The target is the PhnA protein from unclassified Deltaproteobacteria.

Target sequence: MARGLDRHRERLEALSLLGKNLTRRAGAKCELCEGTVGKVAALEIPPLPEEPEIERCALLCESCHRVVDGGRLSPDDLRFLETSAWSDLPVVQVMSVRLLRRLAEDSVHWASSLLDSLYLSPEVEEWLKAK

Starting antibody Fv, numbered sequentially along each chain: VH: EVQLVQSGAEVKKPGASVKVSCKASGYTFTSYSMYWVRQAPGQGLEWIGEIFTLVGIANFNEKFKSRATLTVDTSTSTAYLELSSLRSEDTAVYYCARPGPETYWGQGTLVTVSS VL: DIQMTQSPSSLSASVGDRVTITCKASQNIGNTLAWFQQKPGKAPKGLIRSGSTLQSGVPSRFSGSGSGTDFTLTISSLQPEDFATYYCQQSQYSPYTFGQGTKVEIK

The two are predicted to dock like this:
């Protein structure tokens, strides 16, 4: 009981310390849609490493956080994936490909077309294989 | 303010080609795809295709695929539609349109194909 | 190709009337439906996206509803500038087909 709570608290503290560096990397914008409206917050992108790593975190607005967490997709709102899918940041590309795959499963044609044209580095491919 | 400004009207003979331009301003050109749509006189709207402007990859309505080419010049923020082997039934107003959270349309380009 | 069928093809109405236009898709398109207004000699203008989301600058008398195959555009109180042709378009399946249009005329 107490050990599980201590590890949870330690992880939250580690994530808080990354927040400044993450905000600097993101330019205080959502790293998926590049929006500046509303709050942005850090999210760890699975699979989670043993310790939090900035390379596996993203700064996201509320709407992007919701869809990344499995919320319902509205294809017309997600056209920013045309840009984010080509990001040099592996975490951003991973999130983008996961969303595009969900759209393609729903037969959204532009998402399938974009997926067919993407180049994925070995790092991103390995990340996407892990559950 | 987002604007899509198209090239002027064209008159062509059957068998010729036409190239319509669409110059975008007021937004990051490479962040959105561009649609091409046409409207024959007195008729409805027909989607021709789209181009992913960042990478220059196009998808077409199969009806046009053999005769249509979509290209972009990112240095001038301009999209192009080229339609070859023109027929009289290709007479229409041709529009570019940017999809997304807000949809914007060019003013249209009349292409007339007549003998 | 997905067939988009609008009803009615035309209607006559007076200023102040409530106008309802329907659009039916031949297959489930989720909410990937947009509504456009077009006046003679002009380019179409976006009104509604994603079935129900009003585009910026569009008066609140316009509303959209529906998902799947059955969609509705409503004008709660018709104004003189609303006499136009209205089109729906789906963007789920290529080609991204339009409805045949609904002409709204003055009575």
């Amino acid at each position: 009981m107490a050990r599980g709570l201590d590890r949870h608290r330690e992880r939250l503290e580690a994530l808080s310390l990354l927040g400044k560096n993450l905000t600097r990397r993101a330019g205080a914008k959502c790293e998926l849609c590049e929006g500046t409206v509303g709050k942005v917050a850090a999210l760890e992108i699975p699979p989670l490493p043993e310790e939090p790593e900035i390379e596996r975190c993203a700064l996201l607005c509320e709407s992007c956080h919701r869809v990344v967490d499995g919320g319902r997709l509205s294809p017309d709102d997600l056209r920013f994936l045309e840009t984010s899918a080509w990001s040099d940041l592996p975490v951003v590309q991973v999130m983008s490909v996961r969303l595009l795959r969900r759209l393609a499963e729903d037969s959204v044609h532009w998402a399938s077309s974009l997926l067919d044209s993407l180049y994925l580095s070995p790092e991103v491919e390995e990340w996407l294989k892990a559950k | 303010e987002v604007q899509l400004v198209q090239s002027g009207a064209e008159v062509k003979k059957p068998g010729a080609s036409v190239k319509v331009s669409c110059k975008a301003s007021g937004y990051t050109f490479t962040s959105y795809s561009m649609y091409w749509v046409r409207q024959a006189p007195g008729q409805g709207l027909e989607w021709i295709g789209e181009i992913f402007t960042l990478v220059g990859i196009a998808n077409f309505n199969e009806k046009f695929k053999s005769r249509a080419t979509l290209t972009v010049d990112t240095s001038t923020s301009t999209a192009y539609l080229e339609l070859s082997s023109l027929r009289s039934e290709d007479t229409a107003v041709y529009y570019c349109a940017r999809p997304g959270p807000e949809t914007y349309w060019g003013q249209g380009t009349l292409v007339t194909v007549s003998s | 190709d997905i067939q988009m069928t609008q009803s009615p093809s035309s209607l006559s109405a007076s200023v102040g009337d409530r106008v309802t236009i329907t659009c039916k898709a031949s297959q489930n398109i989720g909410n990937t439906l947009a509504w456009f207004q077009q006046k003679p000699g002009k380019a179409p203008k976006g009104l509604i996206r994603s079935g129900s989301t009003l585009q910026s600058g569009v008066p609140s008398r316009f509303s959209g509803s529906g998902s799947g195959t059955d969609f509705t555009l409503t004008i709660s109180s018709l104004q003189p500038e609303d006499f136009a042709t209205y089109y729906c378009q789906q963007s789920q399946y290529s080609p991204y087909t339009f409805g045949q249009g609904t002409k709204v005329e003055i009575k």

All structures and changes in binding described here come from computation, not measurement.

## Light-chain N31K

Light-chain Asn31, in CDR-L1, grazes the target's Ser74 and Pro75. With N31K, predicted binding moves sharply downward. Lysine finds no steady partner, and heavy-chain Phe52 loses its packing against target Trp110. A long, charged side chain may fit this edge poorly. The starting design remains the reference, the best so far.

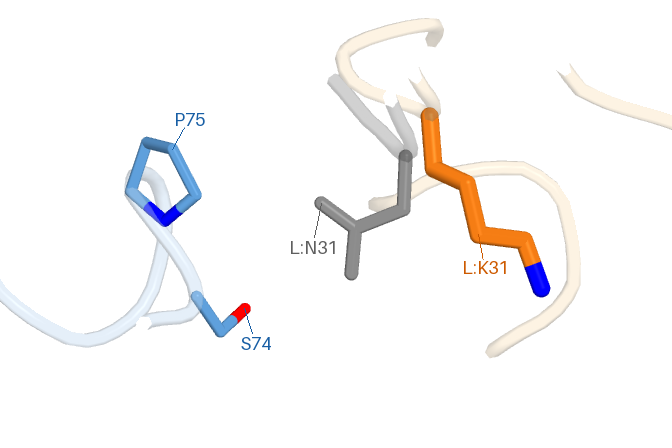
Light-chain N31K beside target Ser74 and Pro75, with the old side chain gray, the new one orange and target residues blue. The close-ups each come from a single predicted structure, whose polar contacts are dashed; the discussion ignores those that don't recur across predictions.

## Heavy-chain Y32L

Heavy-chain Tyr32, in CDR-H1, only brushes target Glu82. The modelled interaction of the Y32L candidate gains strength over the reference. Leucine rests against target Arg79, and heavy-chain Ser31 gains a backbone hydrogen bond to target Thr83, although light-chain Ser91 loses its bond to target Asp76. A smaller aliphatic group probably fits better along arginine's hydrocarbon stem. Y32L is carried forward.

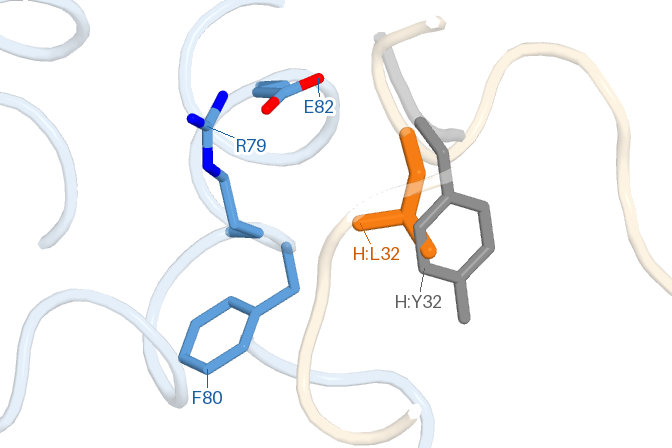
Heavy-chain Y32L with target Arg79, Phe80 and Glu82.

## Light-chain S94N

Light-chain Ser94, in CDR-L3, lies against target His109. In the S94N candidate, the predicted hold on the target is stronger. Asparagine keeps the packing and adds a hydrogen bond to the histidine, which loses its bond to light-chain Tyr96 and its contact with heavy-chain Asn59. The amide's longer reach plausibly makes it a better partner for the ring. S94N joins the reference.

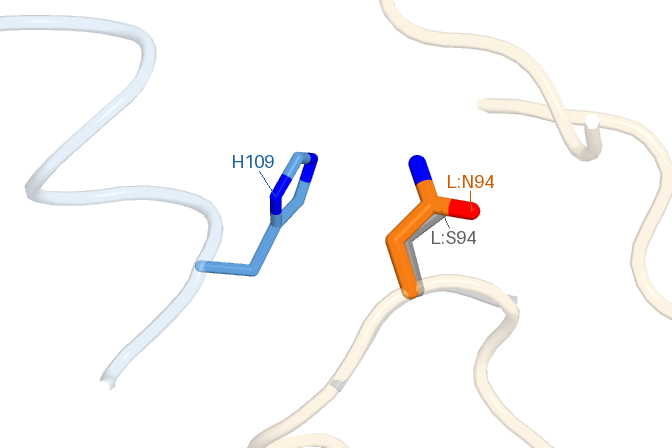
Light-chain S94N with target His109.

## Heavy-chain F52Y

Heavy-chain Phe52, in CDR-H2, nestles among target Glu82, Trp110, Ser113 and Leu114. Next to the reference, F52Y is predicted to bind far worse. Tyrosine hydrogen-bonds to the Trp110 backbone but no longer packs against that residue or Ser113. Heavy-chain Ile57 reaches target Trp86, while heavy-chain Glu50 comes close to the like-charged target Glu82. Accommodating the hydroxyl seems to cost more than its bond returns, and Phe52 stays.

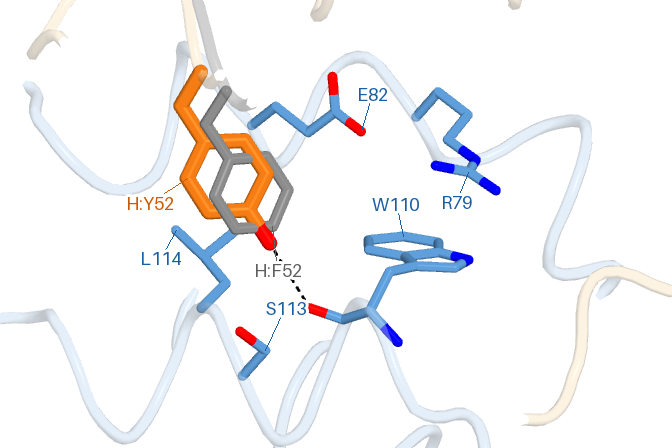
Heavy-chain F52Y amid target Arg79, Glu82, Trp110, Ser113 and Leu114.

## Heavy-chain G100A

Heavy-chain Gly100, in CDR-H3, makes glancing contact with target Asp76. G100A leaves predicted binding about level. The added methyl group meets target Arg79, while light-chain Ser50 loses a hydrogen bond to Asp76, so gain and loss may cancel. The reference is unchanged.

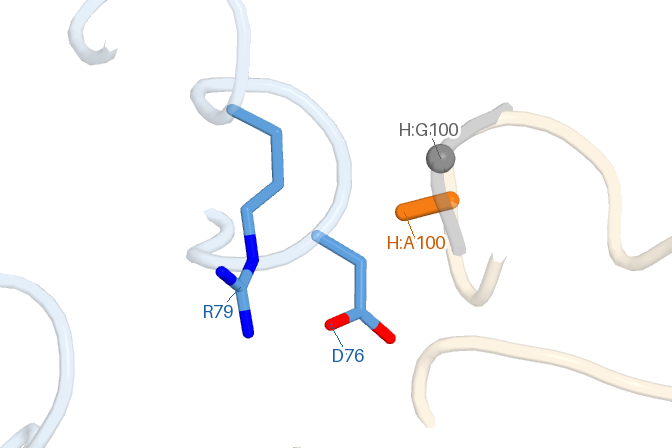
Heavy-chain G100A with target Asp76 and Arg79.

## Heavy-chain L32Y/E102D with light-chain N94S

Heavy-chain Leu32 leans on target Arg79, light-chain Asn94 bonds to target His109, and heavy-chain Glu102, in CDR-H3, has no steady partner. This candidate's computed interaction loses much of the reference's strength. The restored tyrosine and serine give up the Arg79 packing and His109 bond, Asp102 stays unengaged, and heavy-chain Tyr35 loses a hydrogen bond to Arg79. Undoing both earlier gains probably explains the drop, though E102D's share is unknown. Nothing is kept.

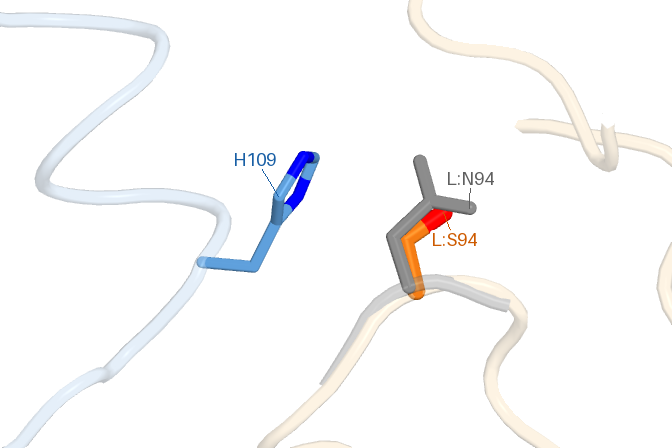
Light-chain N94S with target His109.

## Heavy-chain V55S

Heavy-chain Val55, in CDR-H2, sits against target Trp86. With V55S, the modelled hold is weaker. Serine scarcely reaches the tryptophan, and light-chain Ser50 loses a hydrogen bond to target Asp76. A small polar group is likely a poor replacement for valine's methyls against a broad aromatic surface. Val55 stays.

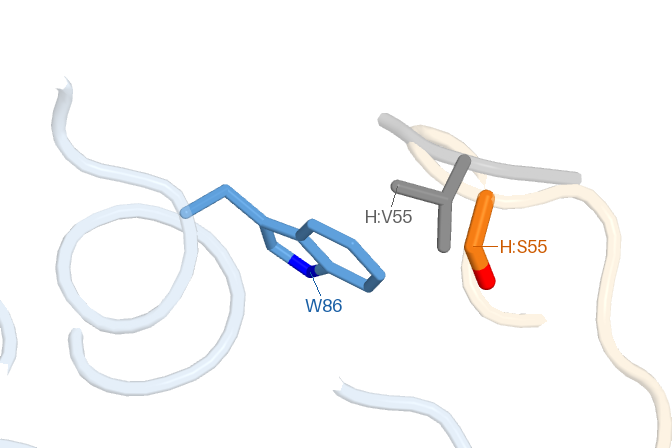
Heavy-chain V55S with target Trp86.

## Light-chain Q92F

Light-chain Gln92, in CDR-L3, hydrogen-bonds to the backbone of target Asp106, lies against target Val108 and pairs backbone to backbone with target His109. Compared with the reference, Q92F is expected to bind much worse. Phenylalanine keeps the backbone pairing and covers target residues 106 to 108, but cannot supply the bond to Asp106. Heavy-chain Tyr35 also loses its bond to target Arg79, and light-chain Tyr96 its packing with His109. Extra nonpolar contact apparently cannot replace a well-placed amide, so Gln92 remains.

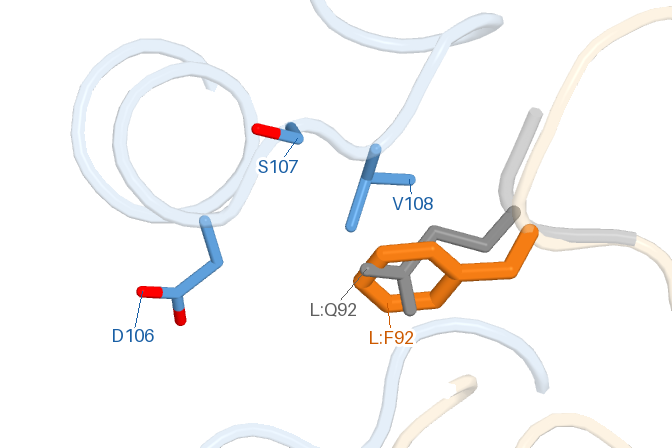
Light-chain Q92F along target Asp106, Ser107 and Val108.

## Heavy-chain V55P/A58T with light-chain T32S

Heavy-chain Val55 contacts target Trp86, nearby Ala58 has no steady partner, and light-chain Thr32, in CDR-L1, rests on target Pro75. Predicted binding for this combination falls steeply. Pro55 still meets Trp86, Thr58 stays unengaged, and Ser32 only skims target Pro75 and Asp76. Hydrogen bonds from heavy-chain Tyr35 to target Arg79 and light-chain Ser50 to Asp76 disappear. Proline may distort CDR-H2, but the causes cannot be separated here. The reference stands.

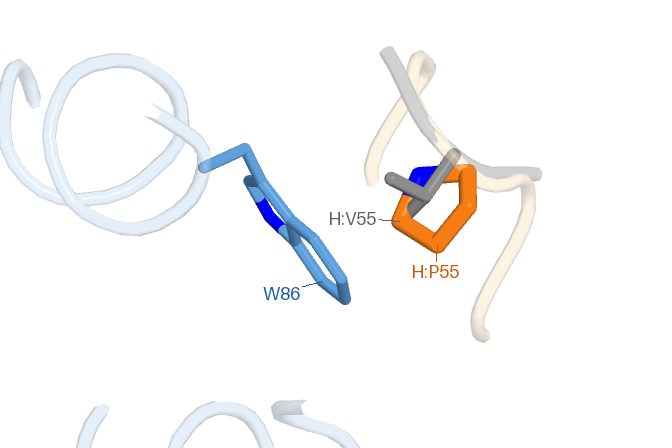
Heavy-chain V55P with target Trp86.

## Heavy-chain E50K/G100A with light-chain S50A

Heavy-chain Glu50, in CDR-H2, forms a salt bridge with target Arg79. Heavy-chain Gly100 grazes target Asp76, to which light-chain Ser50, in CDR-L2, hydrogen-bonds. The candidate's predicted interaction is far weaker than the reference's. It yields no reliable bound structure, so new contacts cannot be described. G100A alone was neutral, which casts suspicion on placing lysine opposite arginine, removing the serine hydroxyl, or both. The combination is dropped.

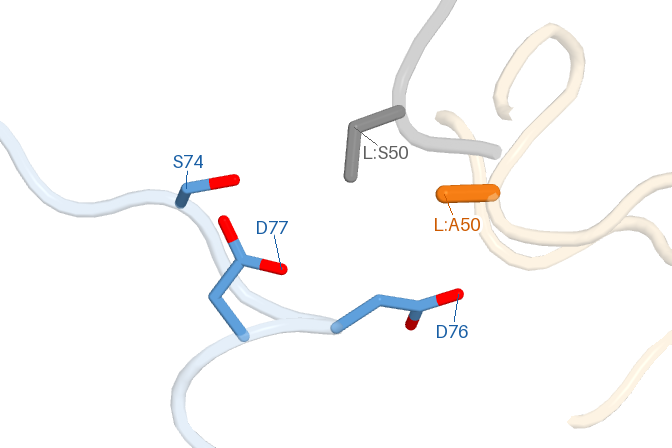
Light-chain S50A with target Ser74, Asp76 and Asp77.

## Heavy-chain I57V/P101V with light-chain N94D

Heavy-chain Ile57 (CDR-H2) and Pro101 (CDR-H3) lightly touch target Ser117 and Asp76, respectively, while light-chain Asn94 bonds to target His109. In this candidate, the computed hold is weaker. Both valines remain marginal, and Asp94 touches His109 without the hydrogen bond. That loss may outweigh a new bond from light-chain Tyr96 to target Arg79, though no substitution is isolated. None is retained.

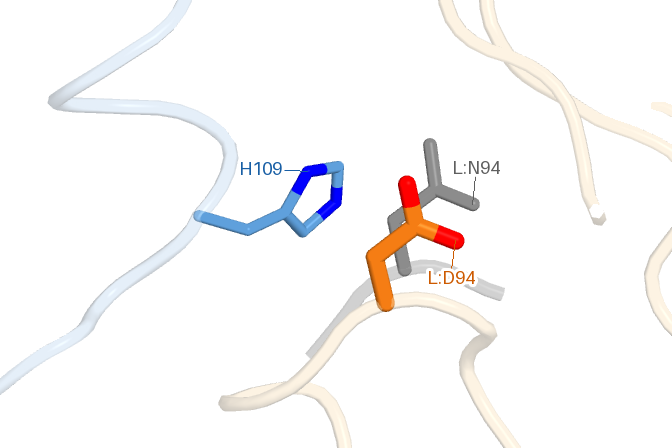
Light-chain N94D with target His109.

## Heavy-chain E50L with light-chain R49F/N94D

Heavy-chain Glu50 and light-chain framework residue Arg49 form salt bridges with target Arg79 and Asp77, respectively, and light-chain Asn94 bonds to target His109. Beside the reference, this candidate is predicted to bind far worse. Leu50 merely grazes His109, Phe49 just reaches target Asp76, and Asp94 again lacks the histidine bond, though light-chain Tyr96 regains one. Heavy-chain Ser33 loses its bond to Arg79, and heavy-chain Phe52 its packing with target Trp110. Depriving charged target residues of their partners is the likely cost. The reference holds.

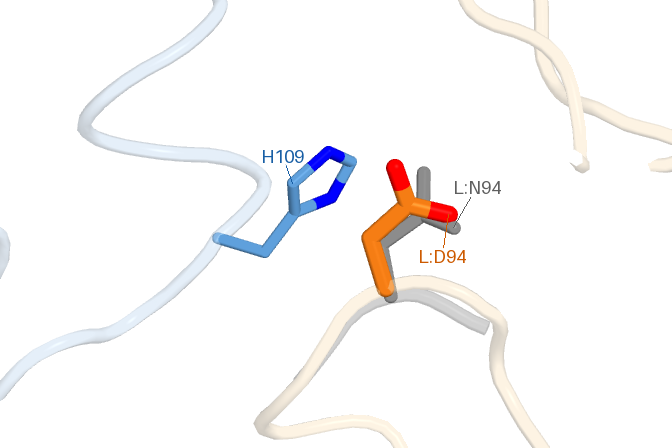
Light-chain N94D, part of this combination, with target His109.

## Heavy-chain L32I/G100A/P101I

Heavy-chain Leu32 lies along target Arg79, while heavy-chain Gly100 and Pro101 brush target Asp76. With these substitutions, predicted binding moves upward. Ile32 keeps the Arg79 contact, Ala100 fits against both Asp76 and Arg79, and Ile101 remains peripheral. Since G100A alone was neutral, the isoleucines probably contribute, perhaps by helping to seat the alanine, but individual credit cannot be assigned. This candidate becomes the reference.

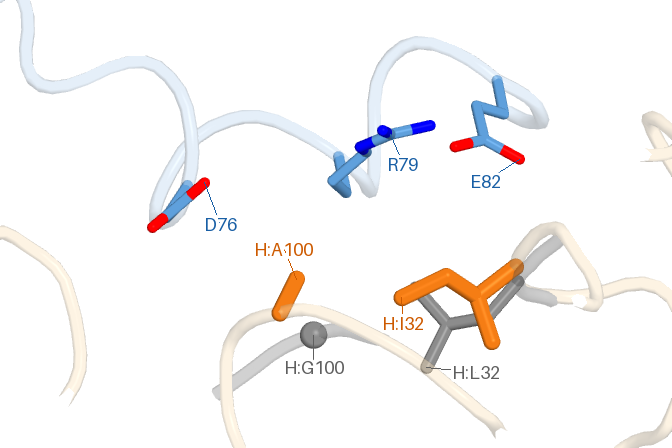
Heavy-chain L32I/G100A with target Asp76, Arg79 and Glu82.

## Light-chain T32S

Light-chain Thr32 rests against target Pro75. The modelled interaction of the T32S candidate keeps roughly the reference's strength. Serine loosens that contact, while light-chain Gln92 gains packing with target Ser107. The threonine methyl seems dispensable here, hinting that the heavy-chain substitutions drove the loss when T32S accompanied V55P/A58T. Thr32 is retained.

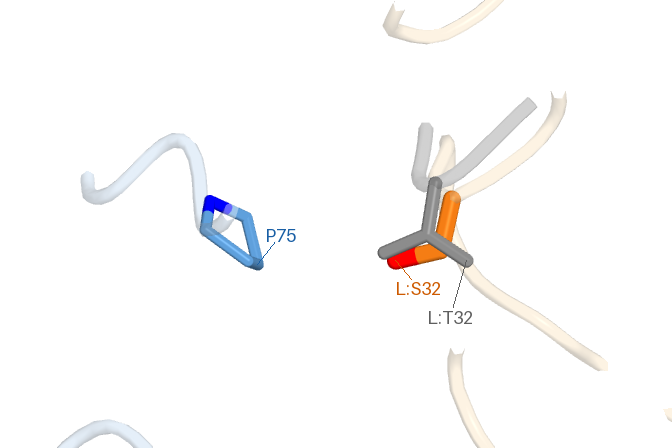
Light-chain T32S with target Pro75.

## What this target wants

The best design carries heavy-chain Y32I/G100A/P101I and light-chain S94N. It has a confidently modelled interface and is predicted to bind far better than the starting antibody.

Final sequence: VH: EVQLVQSGAEVKKPGASVKVSCKASGYTFTSISMYWVRQAPGQGLEWIGEIFTLVGIANFNEKFKSRATLTVDTSTSTAYLELSSLRSEDTAVYYCARPAIETYWGQGTLVTVSS VL: DIQMTQSPSSLSASVGDRVTITCKASQNIGNTLAWFQQKPGKAPKGLIRSGSTLQSGVPSRFSGSGSGTDFTLTISSLQPEDFATYYCQQSQYNPYTFGQGTKVEIK

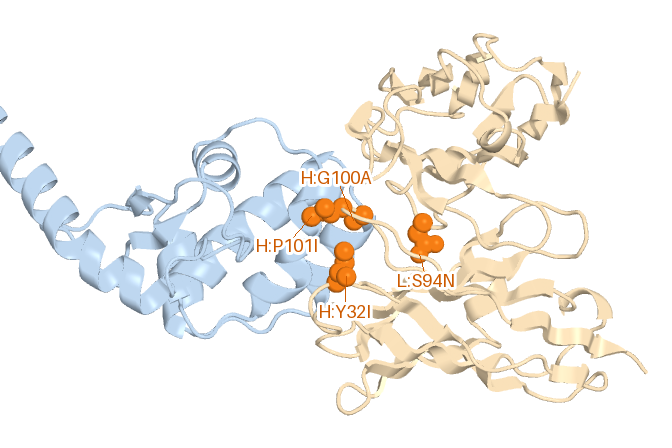
The final complex, with the target pale blue, the binder pale orange and side chains that differ from the start as orange spheres.

The predictions favor surrounding target Arg79 with an acid at heavy-chain 50, hydrogen-bonding partners at heavy-chain 33 and 35, and aliphatic packing from heavy-chain 32 and 100. Target Asp76 and Asp77 appear best served by light-chain Ser50 and Arg49. The nonpolar surface of target Trp86, Trp110 and Leu114 suits heavy-chain Phe52 and Val55. Neutral amides are favored at light-chain 92 and 94, for the target's Asp106 backbone and His109, and at light-chain 31, which bonds to target Ser74 in the final model.

The predictions argue against lysine at light-chain 31, phenylalanine at light-chain 92, tyrosine at heavy-chain 52 and serine at heavy-chain 55. They also discourage breaking the salt bridges or placing aspartate at light-chain 94, although those changes were tested only in combinations.